Q: What is the target, and where does the binder sit?

A: It is a type II toxin-antitoxin system antitoxin SocA domain-containing protein from Bacteroidaceae, or possibly one domain of it. A 63-residue minibinder lies against a largely helical patch near the end of the sequence. All structures and binding outcomes here are computational predictions, and none has been measured.

Q: The target sequence is: MAIGLLNKNKIKLLSFEYLLYHFMIWYEEDQKISDTSHHKFLSEFSRLKALKLLFLVAAIQDDCQKDLLPIFDKFYAMQHGPVESDIYNAMVRDDFKYFRFQNRQTSFKEQVFSGFEEIENKRSLDNAIYLLKKANPKIVSYPAMELVDITHKWISWKSAYMVAQMLGKGSQLMPTDLIKNDHQFFTL

The starting binder is: MDDDFDDLYKFFERAFREFLRKYGLTSDDFDPDDDDDPSGLASKVVRFLAEEGREFDEENDRR

In silico complex, binder last:
């Protein structure tokens, strides 16, 4: 039991870093950046922006209703949209292998991404990125607060956040099945 | 300015009060410091509001 939970958490963290790496490639293509230092991406991708894009890429479904919610199953409704609590805690604890997350920007801890070869479900991650890019090719370049506004349209966020507010809590779990069955929004 | 949002918010308030009344609950039955929700009660309210809110939005989103 505990070993299985630890493995699940490691898969979640590595999957997130894989997604973030591909957001970097996508962002730099969209912005026509050729700088190999990646400074513009790193300064652009705050914790908030990364967490909002994670929700959107995790929730988007293919034609068979498959998504990444089995991997990212701890979304809490907070004031600024859905937050995956394990990912947020890992950001705060500096638990990632390749990226470090600061208040306003991201930096590299390691740029040789050899651990990505260990991801067994890489195809599912690639497909989610493809689907999000198809749904809104510019979303990777949206300011964080516009991403927040998109996530605020989701009934799964609205209902969970309303319960948090009515109960005097800062956040409330968004049940995965409600996210999955929501009307999905990927634009303003 | 957004009448749809104000209407949804008021709808959620009424739905929450109805849930409490139906099950004989008050706000005291919820622990605001407990994020784990061990009884599952807060999650039941979330599910109830989400379903009611989806139906509300579908009726008003006719374009």
């Amino acid at each position: 039991m505990a070993i299985g939970l630890l493995n699940k958490n490691k898969i979640k963290l590595l999957s997130f870093e894989y997604l973030l790496y591909h957001f970097m490639i996508w962002y730099e293509e969209d912005q026509k950046i050729s700088d190999t230092s990646h400074h513009k991406f790193l300064s652009e991708f705050s914790r908030l922006k990364a967490l909002k894009l994670l929700f959107l890429v995790a929730a988007i479904q293919d034609d068979c209703q498959k998504d990444l919610l089995p991997i990212f199953d701890k979304f809490y409704a907070m004031q600024h949209g859905p937050v995956e609590s394990d990912i947020y805690n890992a950001m705060v604890r500096d638990d990632f292998k390749y990226f470090r997350f600061q208040n306003r920007q991201t930096s590299f801890k390691e740029q040789v991404f050899s651990g990505f070869e260990e991801i067994e479900n890489k195809r599912s991650l690639d497909n989610a990125i493809y689907l999000l890019k198809k749904a809104n090719p510019k979303i990777v370049s949206y300011p964080a607060m516009e991403l927040v506004d998109i996530t605020h349209k989701w009934i799964s966020w609205k209902s969970a956040y309303m319960v948090a507010q009515m109960l005097g809590k800062g956040s409330q779990l968004m049940p995965t099945d409600l996210i999955k069955n929501d009307h999905q929004f990927f634009t303003l | 300015m957004d009448d749809d949002f104000d209407d949804l918010y008021k709808f959620f308030e009424r739905a929450f009060r109805e849930f409490l009344r139906k099950y004989g609950l008050t706000s005291d039955d919820f622990d605001p410091d407990d994020d784990d929700d061990p009884s599952g009660l807060a999650s039941k309210v979330v599910r109830f509001l989400a379903e009611e809110g989806r139906e509300f939005d579908e009726e008003n989103d006719r374009r």

Each step mutates the parent, the best design so far. What do the binder mutations E13A, F30Q and L49Q do?

A: E13 rests on target M166 and F30 on target L167, while L49 grazes target S159 and V163. The calculation strongly disfavors this step. No reliable pose emerges, perhaps because two hydrophobic side chains turn polar.

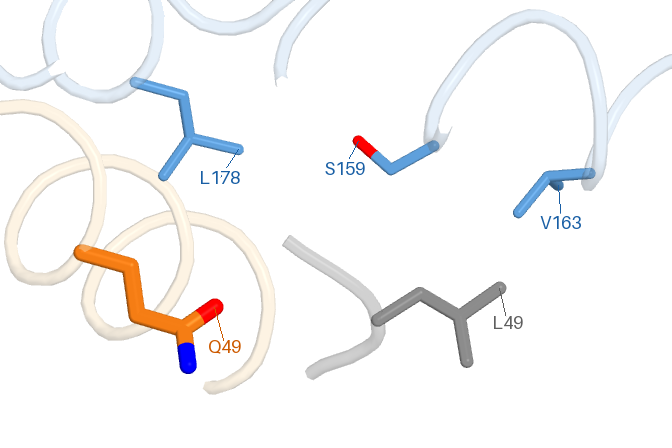
L49Q overlaid on the parent's pose near target S159 and V163, with the old side chain gray, the new orange and target residues blue. The close-ups each come from a single predicted structure, whose polar contacts are dashed; some don't hold up in repeat predictions, and the text doesn't count them.

Q: What about F12L?

A: F12, in helix 1, contacts target K158, S159 and M162. The mutation is expected to help greatly and gives the new parent. Leucine keeps K158 and M162, while binder E13, F16 and R17 gain target M162, V163 and M166, respectively. The smaller side chain probably lets the helix settle closer.

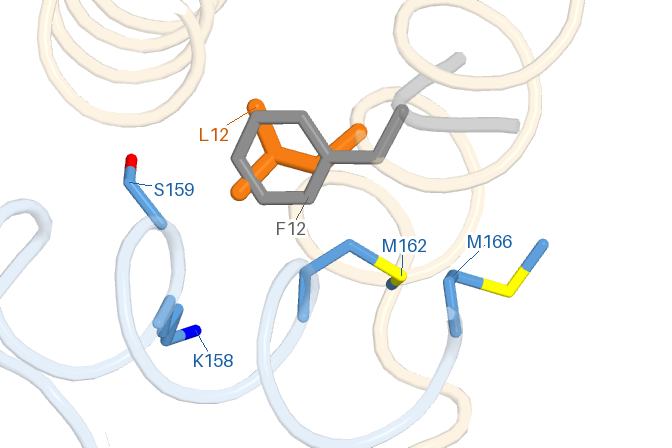
F12L beside target K158, S159 and M162.

Q: And L49M?

A: L49, in helix 2, now lies against target S159 and M162. Methionine is inferior by the score. It adds target V163, but binder L12 loses M162, suggesting that it disturbs neighboring packing.

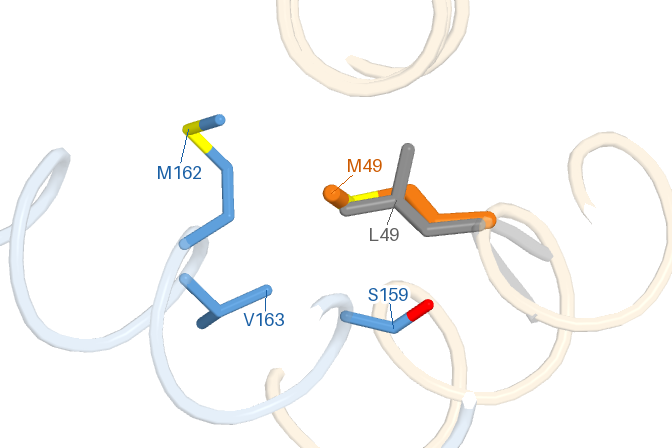
L49M beside target S159, M162 and V163.

Q: How do F16L, V46N, L49K and R54S fare?

A: F16 covers target V163, M166 and L167, and V46 meets target S159, A160, V163 and Q172. L49 touches target S159 and M162, and R54 skims target I155. The set is expected to hurt badly. It cannot be placed confidently, plausibly because asparagine and lysine are costly to bury.

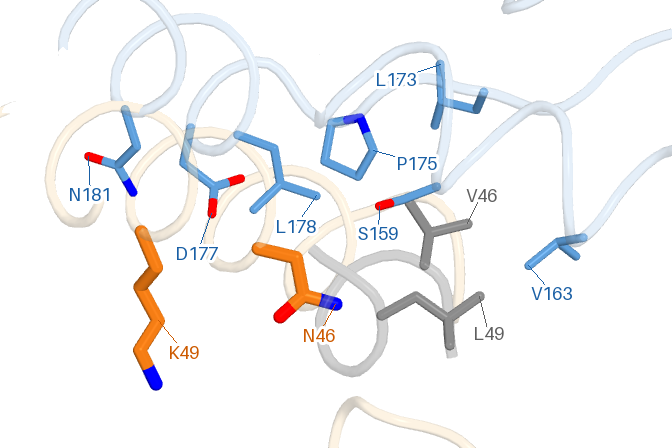
V46N and L49K overlaid on the parent's pose near target S159 and V163.

Q: What does A50L do?

A: A50 touches target L178, and its backbone hydrogen-bonds to target S159. The score is essentially unchanged, so the parent stays. Leucine adds target I155 and S156, but losses elsewhere, including binder D35's hydrogen bond to target Q172, may offset that.

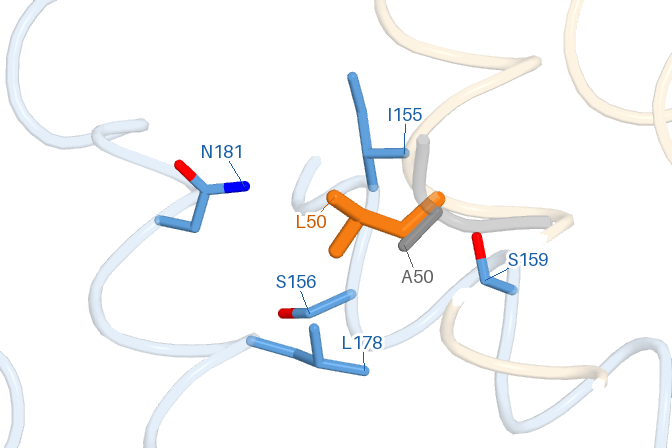
A50L beside target I155, S156 and L178.

Q: And M1Q, Y9K, R47I and E58M?

A: M1 contacts target H152 and W157, and Y9 target K158 and M162. R47 lies on target P175 and L178 and forms a salt bridge with D177; E58 has no stable partner. The calculation is indifferent, and the parent stays. Q1 and M58 make no lasting contact, K9 keeps M162 and I47 keeps P175, so the salt bridge seems dispensable here.

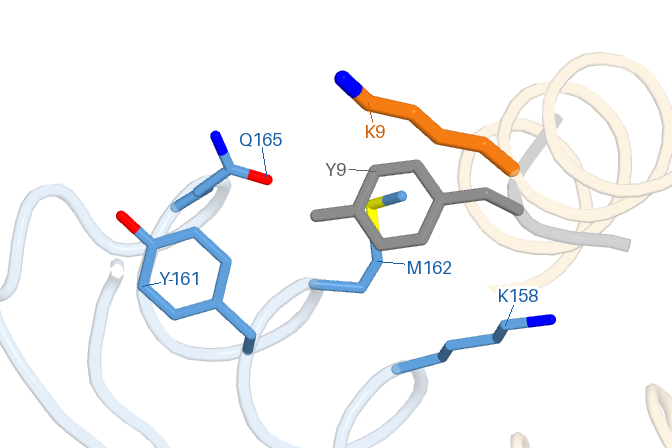
Y9K beside target K158 and M162.

Q: What comes of L12F, S43N and V46L?

A: L12 meets target K158 and M162, S43 brushes target Q172 and L173, and V46 sits against target S159, A160, V163 and Q172. The variant is far inferior by the score and has no dependable pose. Restoring phenylalanine probably undoes the earlier gain, and L46 may add crowding.

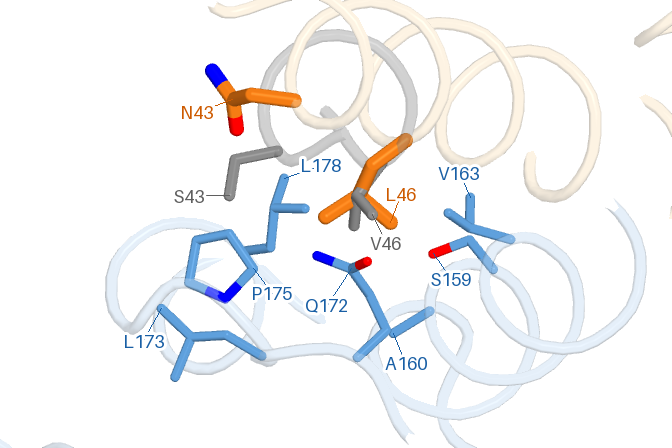
V46L and S43N near target A160, V163 and Q172.

Q: What about S43A alone?

A: S43 only skims target Q172 and L173. The mutation is expected to make little difference and is not kept. Alanine grazes target Q172 and P175, which suggests a peripheral position.

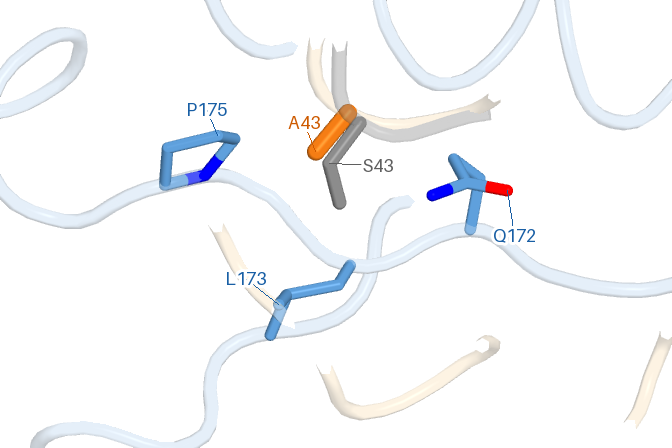
S43A near target Q172, L173 and P175.

Q: How about Y9Q, P38M, A50W and G53Y?

A: Y9 touches target K158 and M162, loop residue P38 target L173, and A50 target S159 and L178; G53 just reaches target I155. This step is disfavored by the calculation. W50 and Y53 both contact I155 and M38 shifts to target P175 and T176, but Q9 loses K158. The added bulk may not repay the thinner packing on helix 1.

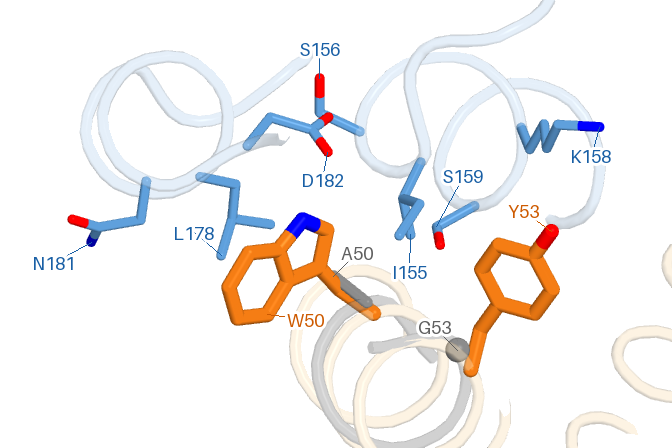
A50W and G53Y near target I155, K158 and L178.

Q: And A42H, V45I and L49S?

A: A42 lightly contacts target V163 and Q172, V45 rests on V163, and L49 on target S159 and M162. Together these are expected to hurt severely. No trustworthy pose results; serine may leave a cavity while the larger residues crowd V163.

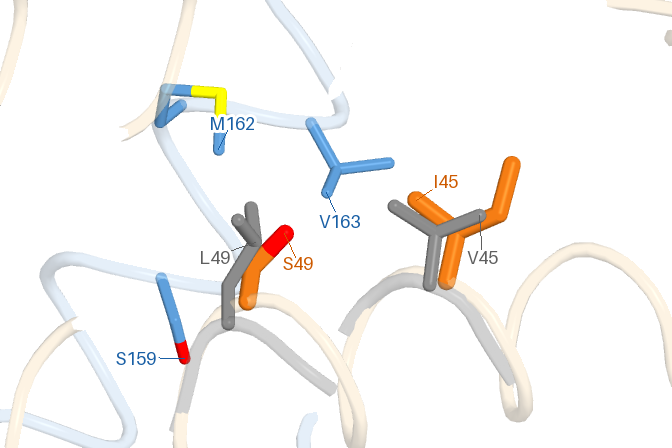
L49S and V45I overlaid on the parent's pose near target S159, M162 and V163.

Q: What do F5D, Y9W and A50V do?

A: F5 has no persistent contact, Y9 lies on target K158 and M162, and A50 meets target S159 and L178. The calculation favors this step, and it becomes the parent. D5 forms a salt bridge with K158, W9 adds target W157 and Y161, and V50 adds target I155 and S156. Charge pairing and broader packing may both contribute, though no mutation is isolated.

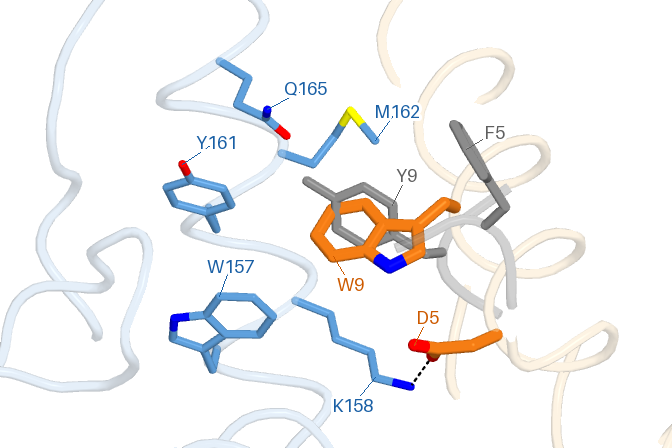
Y9W and F5D near target W157, K158 and Y161.

Q: What about D37T, V46A, V50L and D57M?

A: D37 grazes target L173, and D57 target I155. V46 contacts target S159, A160, V163 and Q172, and V50 target I155, S156, S159 and L178. The variant is superior by the score, so all four carry forward. T37 stays marginal, A46 touches L178, L50 adds target N181 and D182, and M57 covers target I155 and F185. Since A50L alone was neutral, leucine may need accompanying changes, such as a smaller residue one turn away at 46.

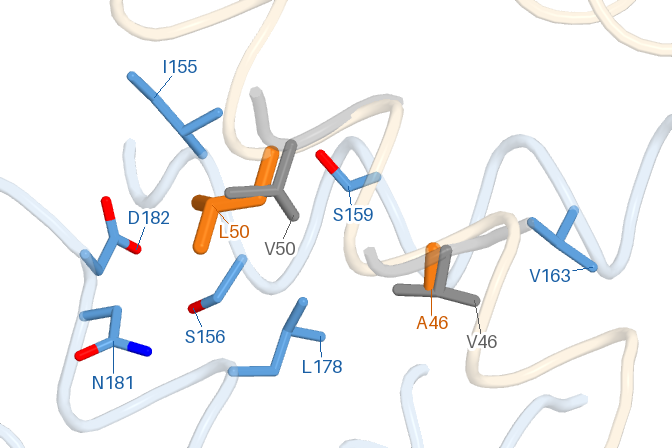
V50L and V46A near target I155, S159 and L178.

Q: How do L8Q, S27M and A46F fare?

A: L8 leans on target K158, S27 brushes target L167, and A46 touches target L178. They are heavily disfavored by the calculation. Yet Q8 hydrogen-bonds to K158, M27 reaches target M166 and L167, and F46 spreads over target residues including A160, V163 and P175. These contacts do not explain the drop, though phenylalanine may wedge helix 2 outward.

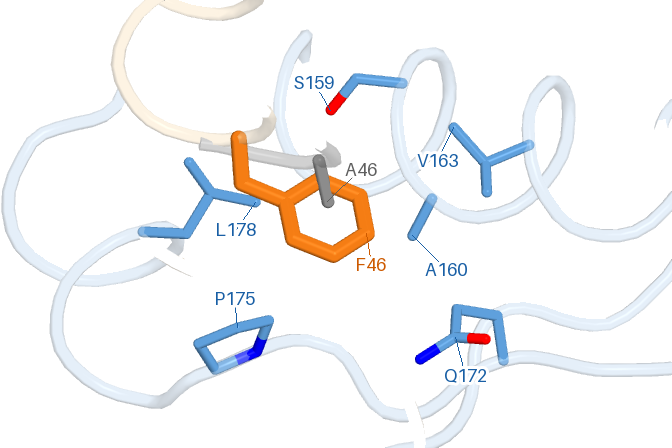
A46F beside target A160, V163 and P175.

Q: And F16P, F30Y and R47L?

A: F16 lies on target V163 and M166, F30 on target L167, and R47 on target P175 and its salt-bridge partner D177. This step is expected to hurt greatly, and its pose is uncertain. Proline inside helix 1 is a likely cause, since it breaks backbone hydrogen bonding.

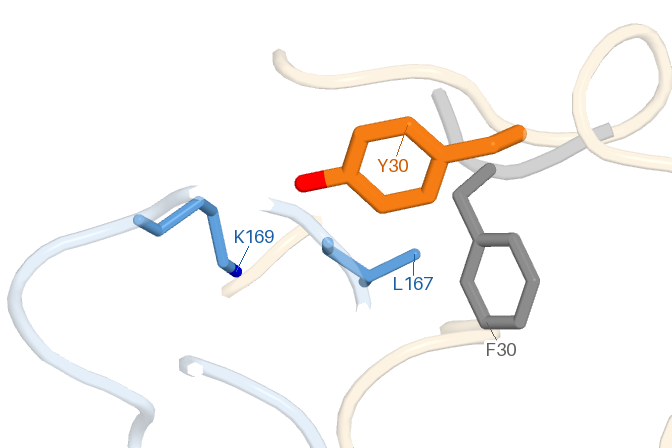
F30Y overlaid on the parent's pose near target L167 and K169.

Q: What comes of W9Y, P38I, V45I and L49F?

A: W9 spans target K158, Y161, M162 and Q165. P38 meets target L173, V45 target V163, and L49 target S159 and M162. By the score, the result is far inferior. No convincing placement appears, possibly because a rigid ring at 49 fits poorly in leucine's space.

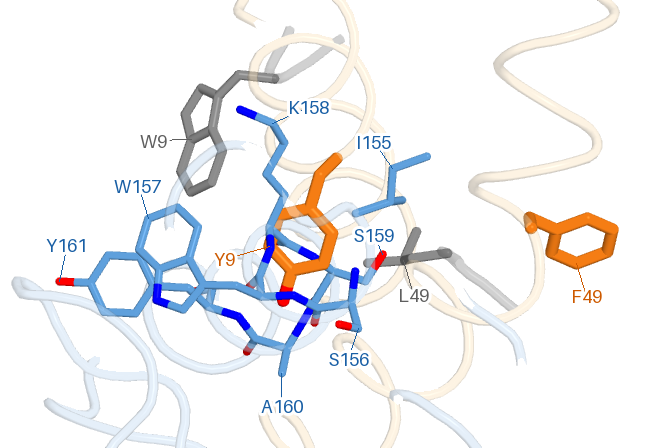
L49F and W9Y overlaid on the parent's pose near target K158, S159 and Y161.

Q: What about W9T, F30W, A46I and M57W?

A: W9 covers that same patch, F30 touches target L167, A46 target L178, and M57 target I155 and F185. The calculation strongly disfavors the combination. W30 and I46 gain contacts, but T9 makes only a hydrogen bond to target K158, and W57 loses I155. Lost aromatic packing at 9 and crowding at 46 may both matter.

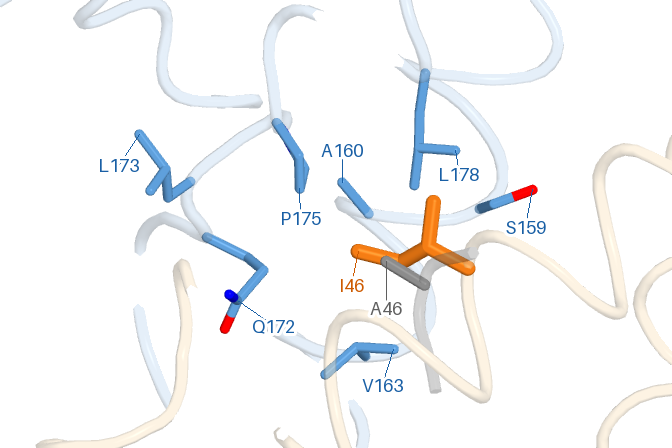
A46I beside target S159, A160 and L178.

Q: Which design is best overall?

A: The one carrying F5D, Y9W, F12L, D37T, V46A, A50L and D57M. It is far superior to the start by the score, and its interface is confidently predicted.

Its sequence is: MDDDDDDLWKFLERAFREFLRKYGLTSDDFDPDDDDTPSGLASKVARFLLEEGREFMEENDRR

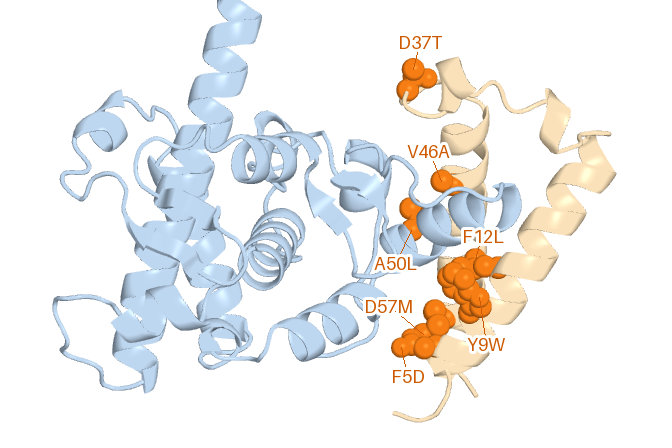
The final complex, with the target pale blue, the binder pale orange and side chains that differ from the start as orange spheres.

Q: What does this target want from a binder?

A: The predictions favor two helices presenting hydrophobic side chains of the right size. On helix 1, the clearest preference is leucine over phenylalanine at 12, against target K158 and M162. Around it, the favored design has an acid at 5 for K158, tryptophan at 9 over target Y161, and F16 on target V163 and M166. Loop residue F30 covers target L167.

On helix 2, they favor a small residue at 46, leucine at 49 and 50, and methionine at 57 toward target I155 and F185. They argue against bulk at 46, polar residues at 46 or 49, and proline in helix 1, although that evidence comes from combined mutations. Every variant replacing L49 is disfavored, and extra contacts alone do not ensure better predicted binding.